# Side-chain recognition between a minibinder and a DUF3081 family protein

The target, a DUF3081 family protein from Neptunomonas (possibly a single domain of it): MDHKLDIQTALQAFFKITQHGEKIGDDYVLDGIRANSSIDGYTVTLKDNNVEVSIFFHNKYSVETSSRGHFNQFLDTLSLINKKDYE

The starting design, a minibinder of 67 residues: GEEEEEEEFLPQFDPEGRLTLSPRPGASAEERAAYMMALFAARDSSRNPRIRAAANREARRFWRSLQ

Computed backbone of the complex, before any changes:
Amino acid sequence: MDHKLDIQTALQAFFKITQHGEKIGDDYVLDGIRANSSIDGYTVTLKDNNVEVSIFFHNKYSVETSSRGHFNQFLDTLSLINKKDYE
Amino acid sequence: GEEEEEEEFLPQFDPEGRLTLSPRPGASAEERAAYMMALFAARDSSRNPRIRAAANREARRFWRSLQ
């Protein structure tokens, strides 16, 4: 399924989750979002129970989602994370 | 050989952990995303702790500068 993602927004959320989230195994977790990166660091992944987003080098990404509603809620959560002041 | 663009938008660090290359003003969205992803890789995978710390600081600074 094709779903639009603002990569800059997602990367900012990834940064905040890895700064302020709890490390659980290889993942960082904040506000129900899990973040991790590939061994080489050039693929980053954000996911919850229903949605998985992977971001690749050169401004490319993929979205796996069970529904458009779940994806919209996922994006809302990323936006809330980006609005919080953790610094 | 193959022609490749120079990686002028990727972070480079000296052995002391100082940032010696960062994106030019007006870098494209693709260049900015690549820079951030490379900073994450340096933060998470560099064997030099000064580089890991510097990459983390630069990621925060860079993102805030785009707001």
């Amino acid at each position: 399924m094709d779903h639009k993602l603002d990569i800059q927004t997602a990367l900012q959320a990834f940064f905040k989750i890895t700064q302020h989230g709890e490390k659980i195994g290889d993942d960082y977790v904040l506000d129900g979002i899990r973040a991790n990166s590939s061994i080489d660091g050039y693929t980053v992944t954000l996911k919850d129970n229903n949605v998985e987003v992977s971001i690749f080098f050169h401004n490319k990404y993929s979205v796996e989602t069970s529904s458009r509603g779940h994806f919209n809620q996922f994006l809302d959560t990323l936006s809330l994370i980006n609005k919080k002041d953790y610094e | 050989g193959e022609e490749e663009e120079e990686e002028e938008f990727l972070p480079q660090f000296d052995p002391e952990g100082r940032l010696t290359l960062s994106p030019r003003p007006g870098a494209s969205a693709e260049e900015r995303a690549a820079y951030m992803m490379a900073l994450f890789a340096a933060r998470d995978s560099s064997r030099n702790p000064r580089i890991r710390a510097a990459a983390n600081r630069e990621a925060r600074r860079f993102w805030r500068s785009l707001q």

The site combined a helical face of the target, bearing nonpolar Leu11, Phe14 and Phe15 among polar Gln8, Gln12, Thr18 and Gln19, with a loop around Gly41 and a strand ending at Phe57, just before His58 and Asn59. From the binder's first helix, Met37 lay against target Leu11 and the strand, Phe40 met the nonpolar helical patch, and Ala41 rested on the loop. The binder's second helix covered target Phe15 with Ala59 and Arg60.

All structures and outcomes described here were computed, and none came from experiment.

## 1. Ala59→Ile

Ala59, in the binder's second helix, rested against target Phe15. With isoleucine there, the candidate scored below the starting design and was dropped. It could not be placed reliably on the target, so crowding by the larger, branched side chain was only a possible explanation.

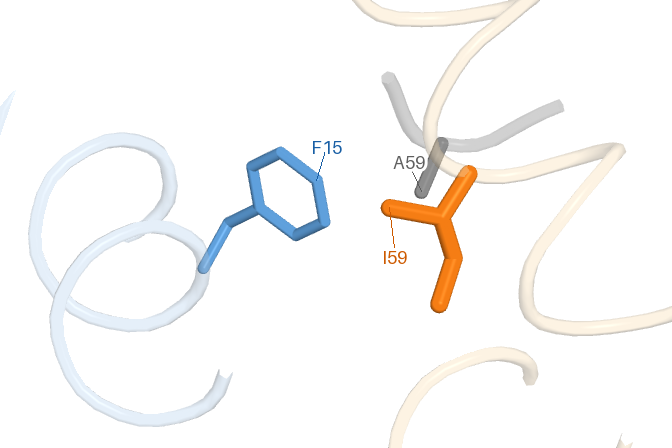
Ala59→Ile beside target Phe15, with the old side chain in gray, the new one in orange and the target in blue. The close-ups each come from a single predicted structure, whose polar contacts are dashed; only those that persist from model to model count as bonds in the text.

## 2. Ser45→Gly

Ser45, in the binder's first helix, grazed Ile39 of the target loop. The change to glycine was predicted to be deleterious and was not kept. Gly45 had no lasting contact with the target, and its flexibility may also have destabilized the helix.

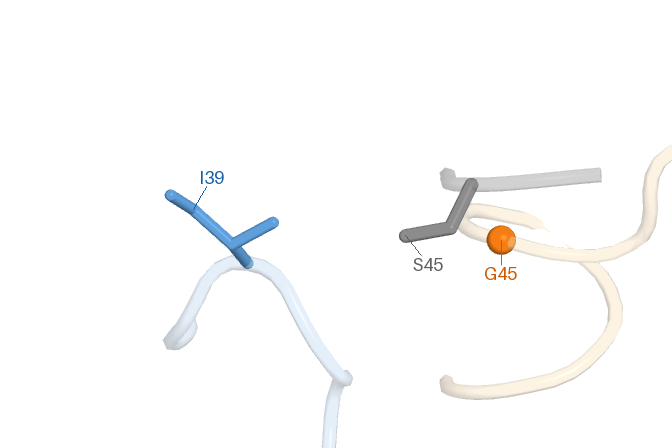
Ser45→Gly near target Ile39.

## 3. Ala33→Asn/Ser45→Lys

Both of these first-helix residues had made only marginal contact, Ala33 with target Ile7, Leu11 and Asn59, and Ser45 with target Ile39. The candidate scored above the starting design and became the best design so far.

Asn33 settled against target Ile7 and Leu11 and hydrogen-bonded to Asn59. Lys45 lay along target Ile39 and Asp40, with a hydrogen bond to the Ile39 backbone. The longer side chains probably bridged gaps left by the short ones, although this comparison could not divide the credit.

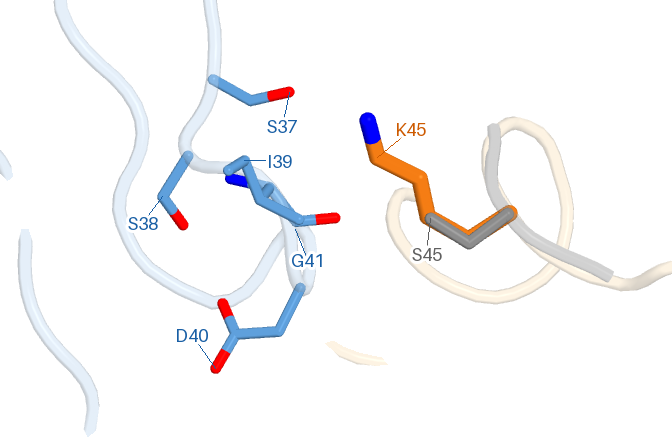
Ser45→Lys beside the target loop from Ser37 to Gly41.

## 4. Trp63→Tyr

Trp63, in the binder's second helix, leaned on target Gln12 and hydrogen-bonded to it. Tyrosine was predicted to be beneficial and was carried forward. Its ring touched target Gln12, Phe15 and Lys16, suggesting that a broader fit along the helix outweighed the lost hydrogen bonds, including that from binder Lys45 to the target's Ile39 backbone.

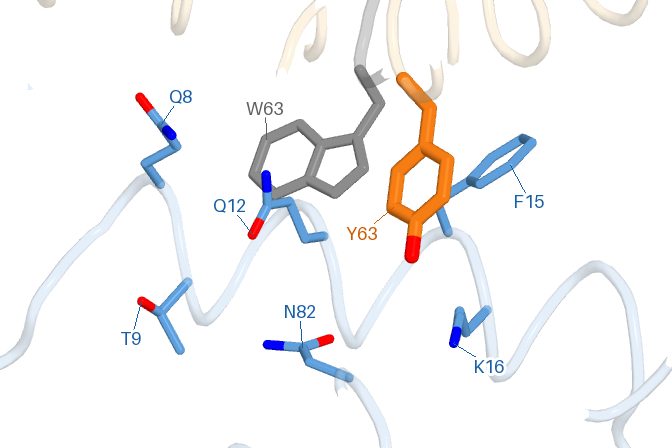
Trp63→Tyr among target residues including Gln12, Phe15 and Lys16.

## 5. Phe40→Met/Ala59→Pro

Binder Phe40 sat on target Leu11, Phe14 and Phe15, while binder Ala59 also touched Phe15. The candidate scored far below the best design so far and was discarded.

Met40 retained target Phe14 and Phe15 but lost Leu11. Pro59 still met target Phe15, but neighboring binder Arg60 lost a hydrogen bond to target Gln19. Proline lacks the backbone NH that a helix uses and may have distorted the second helix. Removing the aromatic ring could also have contributed.

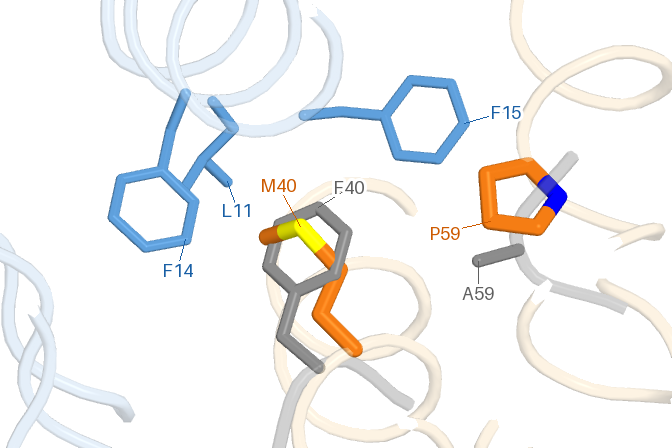
Phe40→Met/Ala59→Pro with target Leu11, Phe14 and Phe15.

## 6. Asn33→Glu

Binder Asn33 contacted target Ile7 and Leu11 and hydrogen-bonded to Asn59. Glutamate was predicted to be deleterious, so asparagine stayed. Glu33 preserved the nonpolar contacts but not the hydrogen bond. A charge beside hydrophobic residues, with no polar partner to replace water, probably suited this spot less well than a neutral amide.

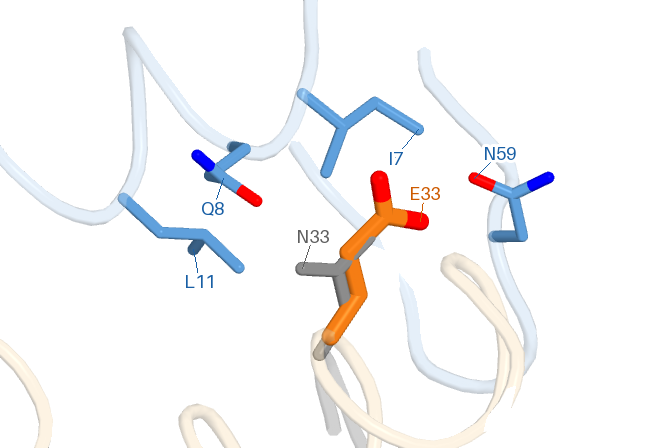
Asn33→Glu with target Ile7, Gln8, Leu11 and Asn59.

## 7. Phe40→Trp/Arg43→Leu

In the binder's first helix, Phe40 covered target Leu11, Phe14 and Phe15, and Arg43 hydrogen-bonded to target Thr18. The pair was predicted to be strongly deleterious and was set aside.

Trp40 kept target Phe14 but exchanged Leu11 and Phe15 for Thr18, Gly41 and Ser37, hydrogen-bonding to the last. Leu43 touched target Phe15 but could not bond to Thr18. The larger ring may not have fitted the original patch, though its effect was inseparable from the loss of arginine.

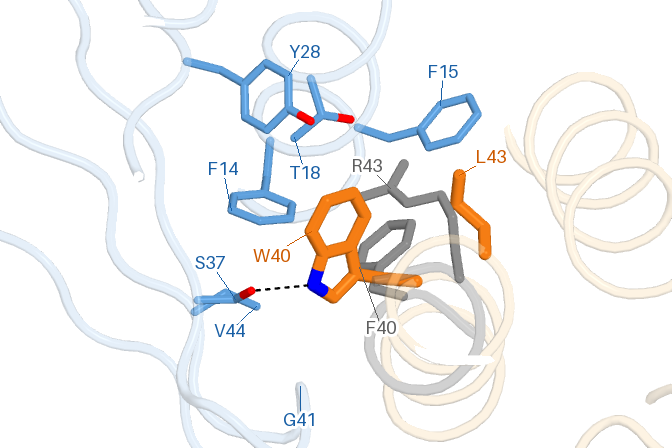
Phe40→Trp/Arg43→Leu amid target residues including Phe14, Phe15, Thr18 and Ser37.

## 8. Glu30→Gly/Asn33→Trp

Early in the binder's first helix, Glu30 touched target Asn59, while Asn33 hydrogen-bonded to that residue and lay against target Ile7 and Leu11. This candidate scored far below the best design so far and went no further.

Gly30 made no stable contact, and Trp33 lay on target Gln8, Leu11 and Gln12, so neither engaged Asn59. Binder Met36 and Phe40 also lost target Leu11. The bulky ring may have displaced them, and glycine may have loosened the helix.

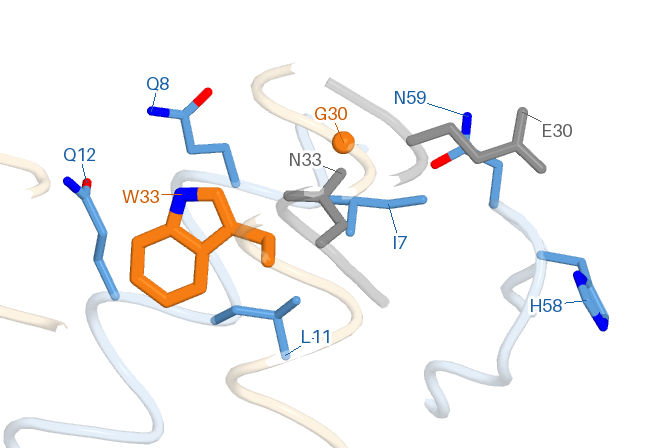
Glu30→Gly/Asn33→Trp with target Ile7, Gln8, Leu11, Gln12, His58 and Asn59.

## 9. Arg43→Lys/Tyr63→Phe

Binder Arg43 hydrogen-bonded to target Thr18, and binder Tyr63 spanned target Gln12, Phe15 and Lys16. Together the changes were predicted to be deleterious, and neither was retained. Lys43 kept the hydrogen bond and added target Phe15, while Phe63 traded target Lys16 for Leu11. The hydroxyl may have helped orient the ring toward Lys16, but a cost from lysine could not be excluded.

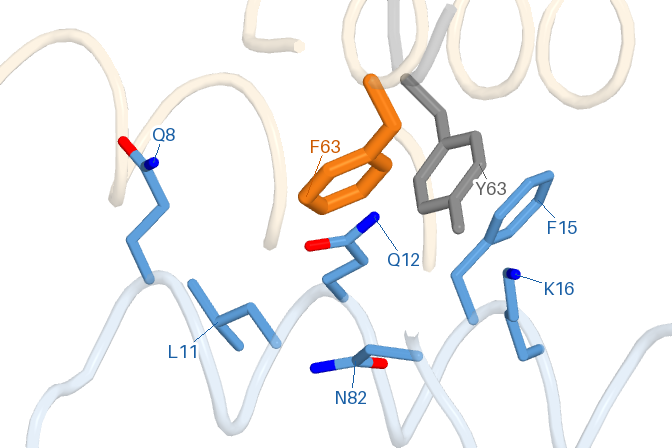
Tyr63→Phe near target residues including Leu11, Gln12, Phe15 and Lys16.

## 10. Lys45→Ala

In the best design so far, binder Lys45 lay on target Ile39 and Gly41 and hydrogen-bonded to the Ser38 backbone. The alanine candidate scored below that design and was dropped. Ala45 touched only target Asp40. A methyl group was probably too short to span the loop, and a new hydrogen bond from binder Asp44 to target Ser37 apparently did not compensate.

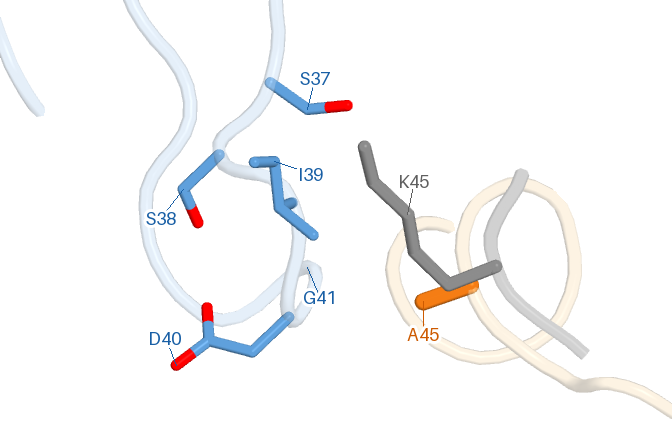
Lys45→Ala against target residues Ser37 to Gly41.

## 11. Arg32→Leu

Arg32, in the binder's first helix, only brushed target Gln8. Leucine was predicted to be neutral, and arginine remained. Leu32 found no consistent partner, as might be expected at the rim of an interface. Shifts elsewhere may have balanced out: binder Glu30 gained a hydrogen bond to target His58, for example, while binder Phe40 lost target Leu11.

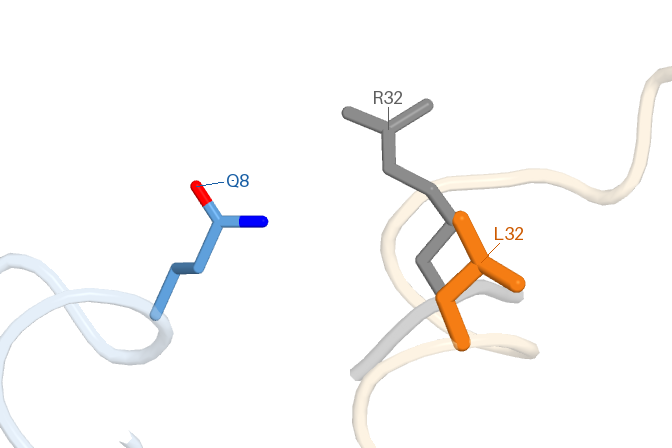
Arg32→Leu beside target Gln8.

## 12. Tyr63→Arg/Arg64→Lys

Binder Tyr63 lay across target Gln12, Phe15 and Lys16, whereas its neighbor Arg64 had no persistent target contact. The candidate scored far below the best design so far and was discarded.

Arg63 retained only target Phe15, and Lys64 remained unengaged. Replacing a ring with a positive charge near target Lys16 was the likelier cause, although the changes were not tested separately.

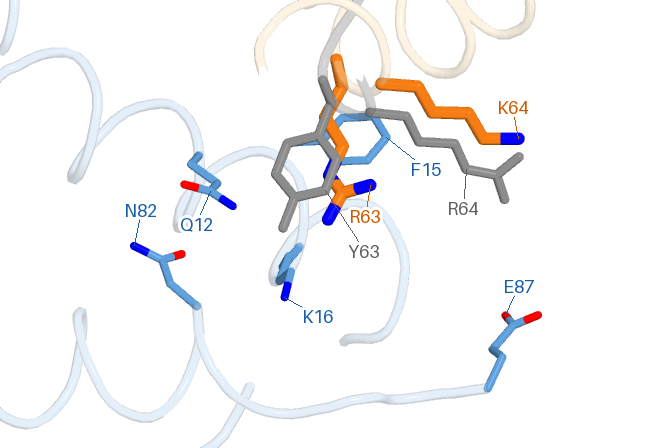
Tyr63→Arg/Arg64→Lys with target Gln12, Phe15, Lys16, Asn82 and Glu87.

## 13. Lys45→Leu

Binder Lys45 contacted target Ile39 and Gly41 and bonded to the Ser38 backbone. Leucine was predicted to be deleterious and was not adopted. It met only target Asp40, and binder Phe40 lost target Leu11. Nonpolar bulk seemed a poor match for a loop offering backbone polar groups and a carboxylate.

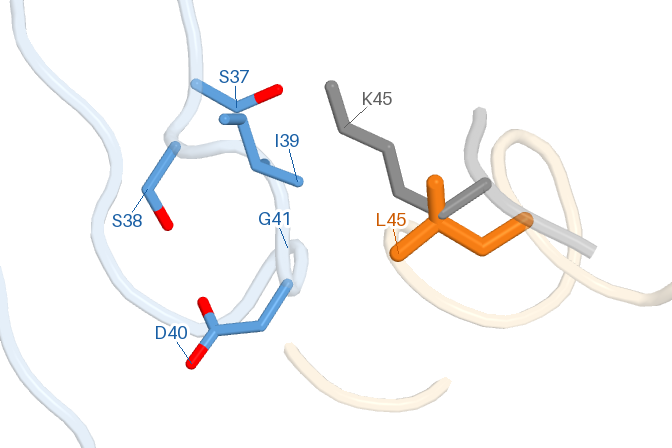
Lys45→Leu alongside the target loop, Ser37 to Gly41.

## 14. Lys45→Ser

This change restored the starting residue in place of binder Lys45, which engaged target Ser38, Ile39 and Gly41. The candidate scored below the best design so far, so lysine stayed.

Ser45 hydrogen-bonded to the backbone of target Ile39 but lacked lysine's packing. The reversal showed that lysine contributed in its own right, probably through its reach and perhaps through its positive charge near target Asp40.

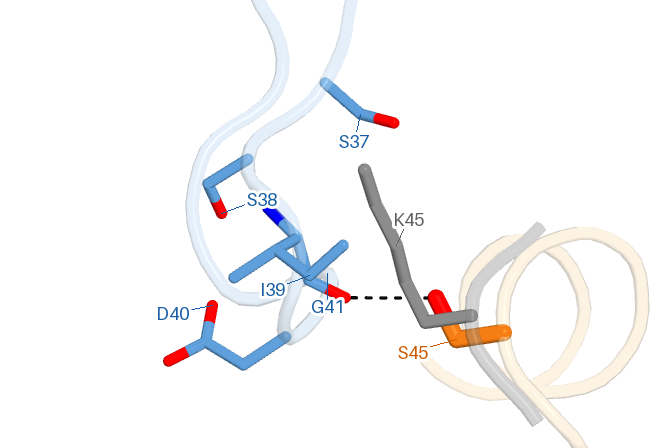
Lys45→Ser with target Ser37, Ser38, Ile39, Asp40 and Gly41.

## 15. Ala34→Asp/Met36→Phe

In the binder's first helix, Ala34 made glancing contact with target Phe57, and Met36 lay on target Leu11 and Gln12. The pair was predicted to be beneficial, and this candidate became the best design so far.

Asp34 pressed against target Phe57 and hydrogen-bonded to both the backbone and side chain of His58, which also gained a bond from binder Glu30. Phe36 kept methionine's partners and added target Phe15. The polar network, the fuller nonpolar coverage, or both could have produced the gain.

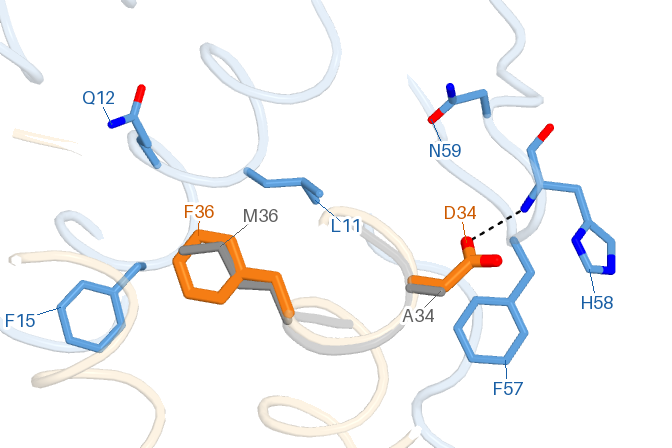
Ala34→Asp/Met36→Phe with target Leu11, Gln12, Phe15, Phe57, His58 and Asn59.

## 16. Phe36→Met/Tyr63→Met

Binder Phe36 covered target Leu11, Gln12 and Phe15. Binder Tyr63 touched target Gln12, Phe15 and Lys16, now with a hydrogen bond to Lys16. The candidate scored below the best design so far, and both rings were kept.

Met36 reached only target Leu11, and Met63 lost target Lys16. Flexible chains probably covered this helix less effectively than flat rings, though neither change could be blamed alone.

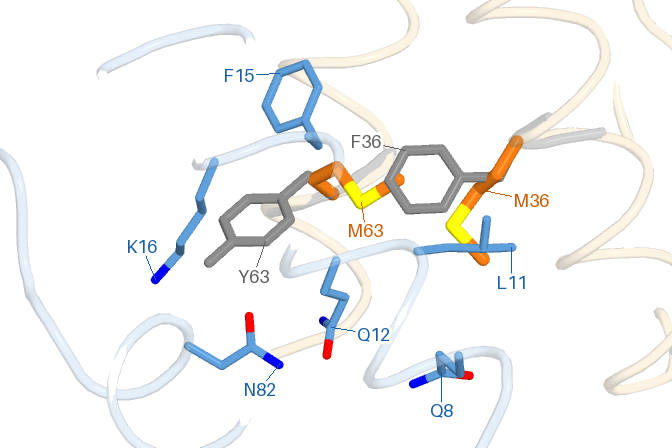
Phe36→Met/Tyr63→Met facing target residues including Leu11, Gln12, Phe15 and Lys16.

## 17. Lys45→Glu/Gln67→Lys

Binder Lys45 now lay along target Ile39, Asp40 and Gly41, while Gln67, at the binder's C-terminus, skimmed target Gln12. The combination was predicted to be strongly deleterious and was dropped.

Glu45 kept only target Ile39, Lys67 had no regular partner, and binder Ala41 lost target Gly41. Repulsion between the new glutamate and target Asp40 was a plausible cause, although the terminal change may have contributed.

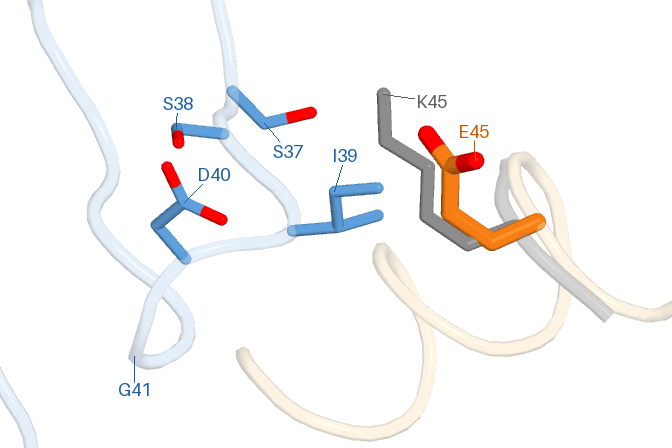
Lys45→Glu next to target residues Ser37 to Gly41.

## 18. Tyr63→Trp

Binder Tyr63 rested on target Gln12, Phe15 and Lys16 and hydrogen-bonded to the last. With tryptophan restored, the candidate scored about level with the best design so far, and tyrosine stayed.

Trp63 now touched the same residues and bonded to the backbone of target Gln12. The tryptophan replaced in candidate 4 had lacked the Phe15 and Lys16 contacts, suggesting that coverage mattered more than which of these rings supplied it.

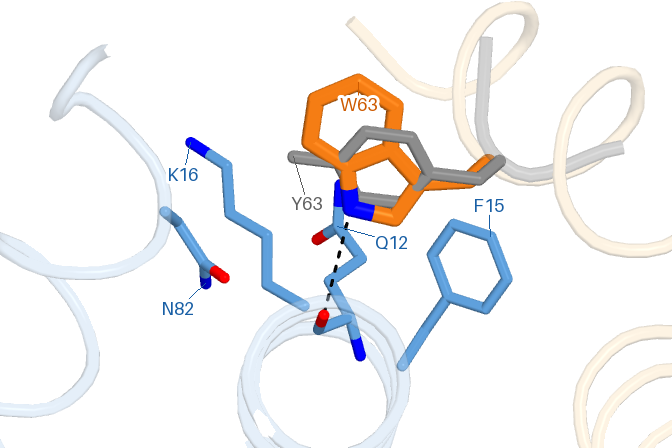
Tyr63→Trp with target Gln12, Phe15, Lys16 and Asn82.

## 19. Phe36→His

Binder Phe36 lay over target Leu11, Gln12 and Phe15. Histidine was predicted to be deleterious and was not kept. His36 held no stable contact, and binder Leu66 lost target Gln8. The smaller, more polar ring was probably less suited to this largely hydrophobic patch.

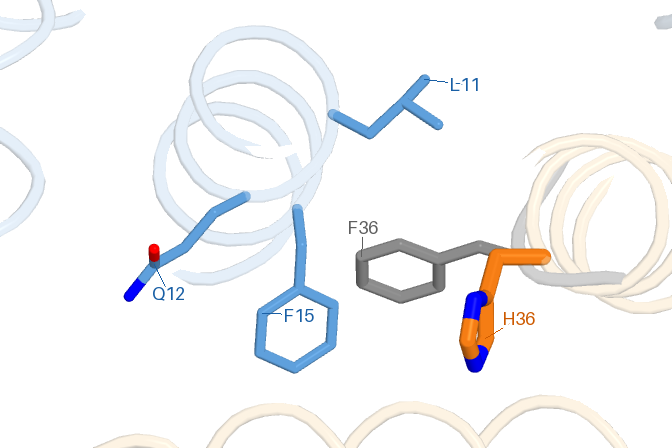
Phe36→His beside target Leu11, Gln12 and Phe15.

## The final design and what the target favored

The best design overall was candidate 15: GEEEEEEEFLPQFDPEGRLTLSPRPGASAEERNDYFMALFAARDKSRNPRIRAAANREARRFYRSLQ

It carried Ala33→Asn/Ala34→Asp/Met36→Phe/Ser45→Lys/Trp63→Tyr and scored far above the starting design, with a confidently predicted interface.

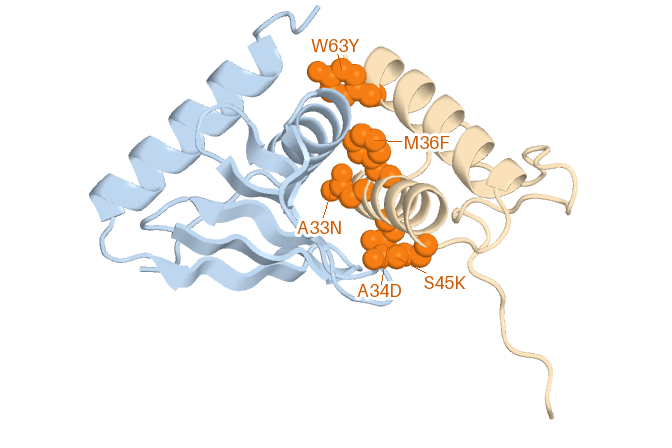
The final complex, with the target in pale blue, the binder in pale orange and the side chains that differ from the start as orange spheres.

The predictions favored a nonpolar center, with binder Phe36 and Phe40 over target Leu11 and Phe15, and binder Met37, which was never varied, reaching the strand at target Phe57. At binder position 63 they favored a hydrogen-bonding aromatic residue spanning target Gln12 to Lys16: tyrosine or, in the final setting, tryptophan.

Around that center they favored matched polar groups: binder Asn33 for target Asn59, binder Glu30 and Asp34 for target His58, binder Arg43 for target Thr18, and a long, positive Lys45 along the target's Asp40 loop. The evidence for binder positions 30, 34, 40 and 43 came only from paired changes.

The predictions disfavored glutamate at binder position 33, histidine at 36, short or nonpolar residues at 45, and isoleucine in place of the small Ala59. The largest losses all came from pairs, which counseled caution with proline or glycine in the helices, tryptophan at 33 or 40, and like charges facing target Lys16 or Asp40.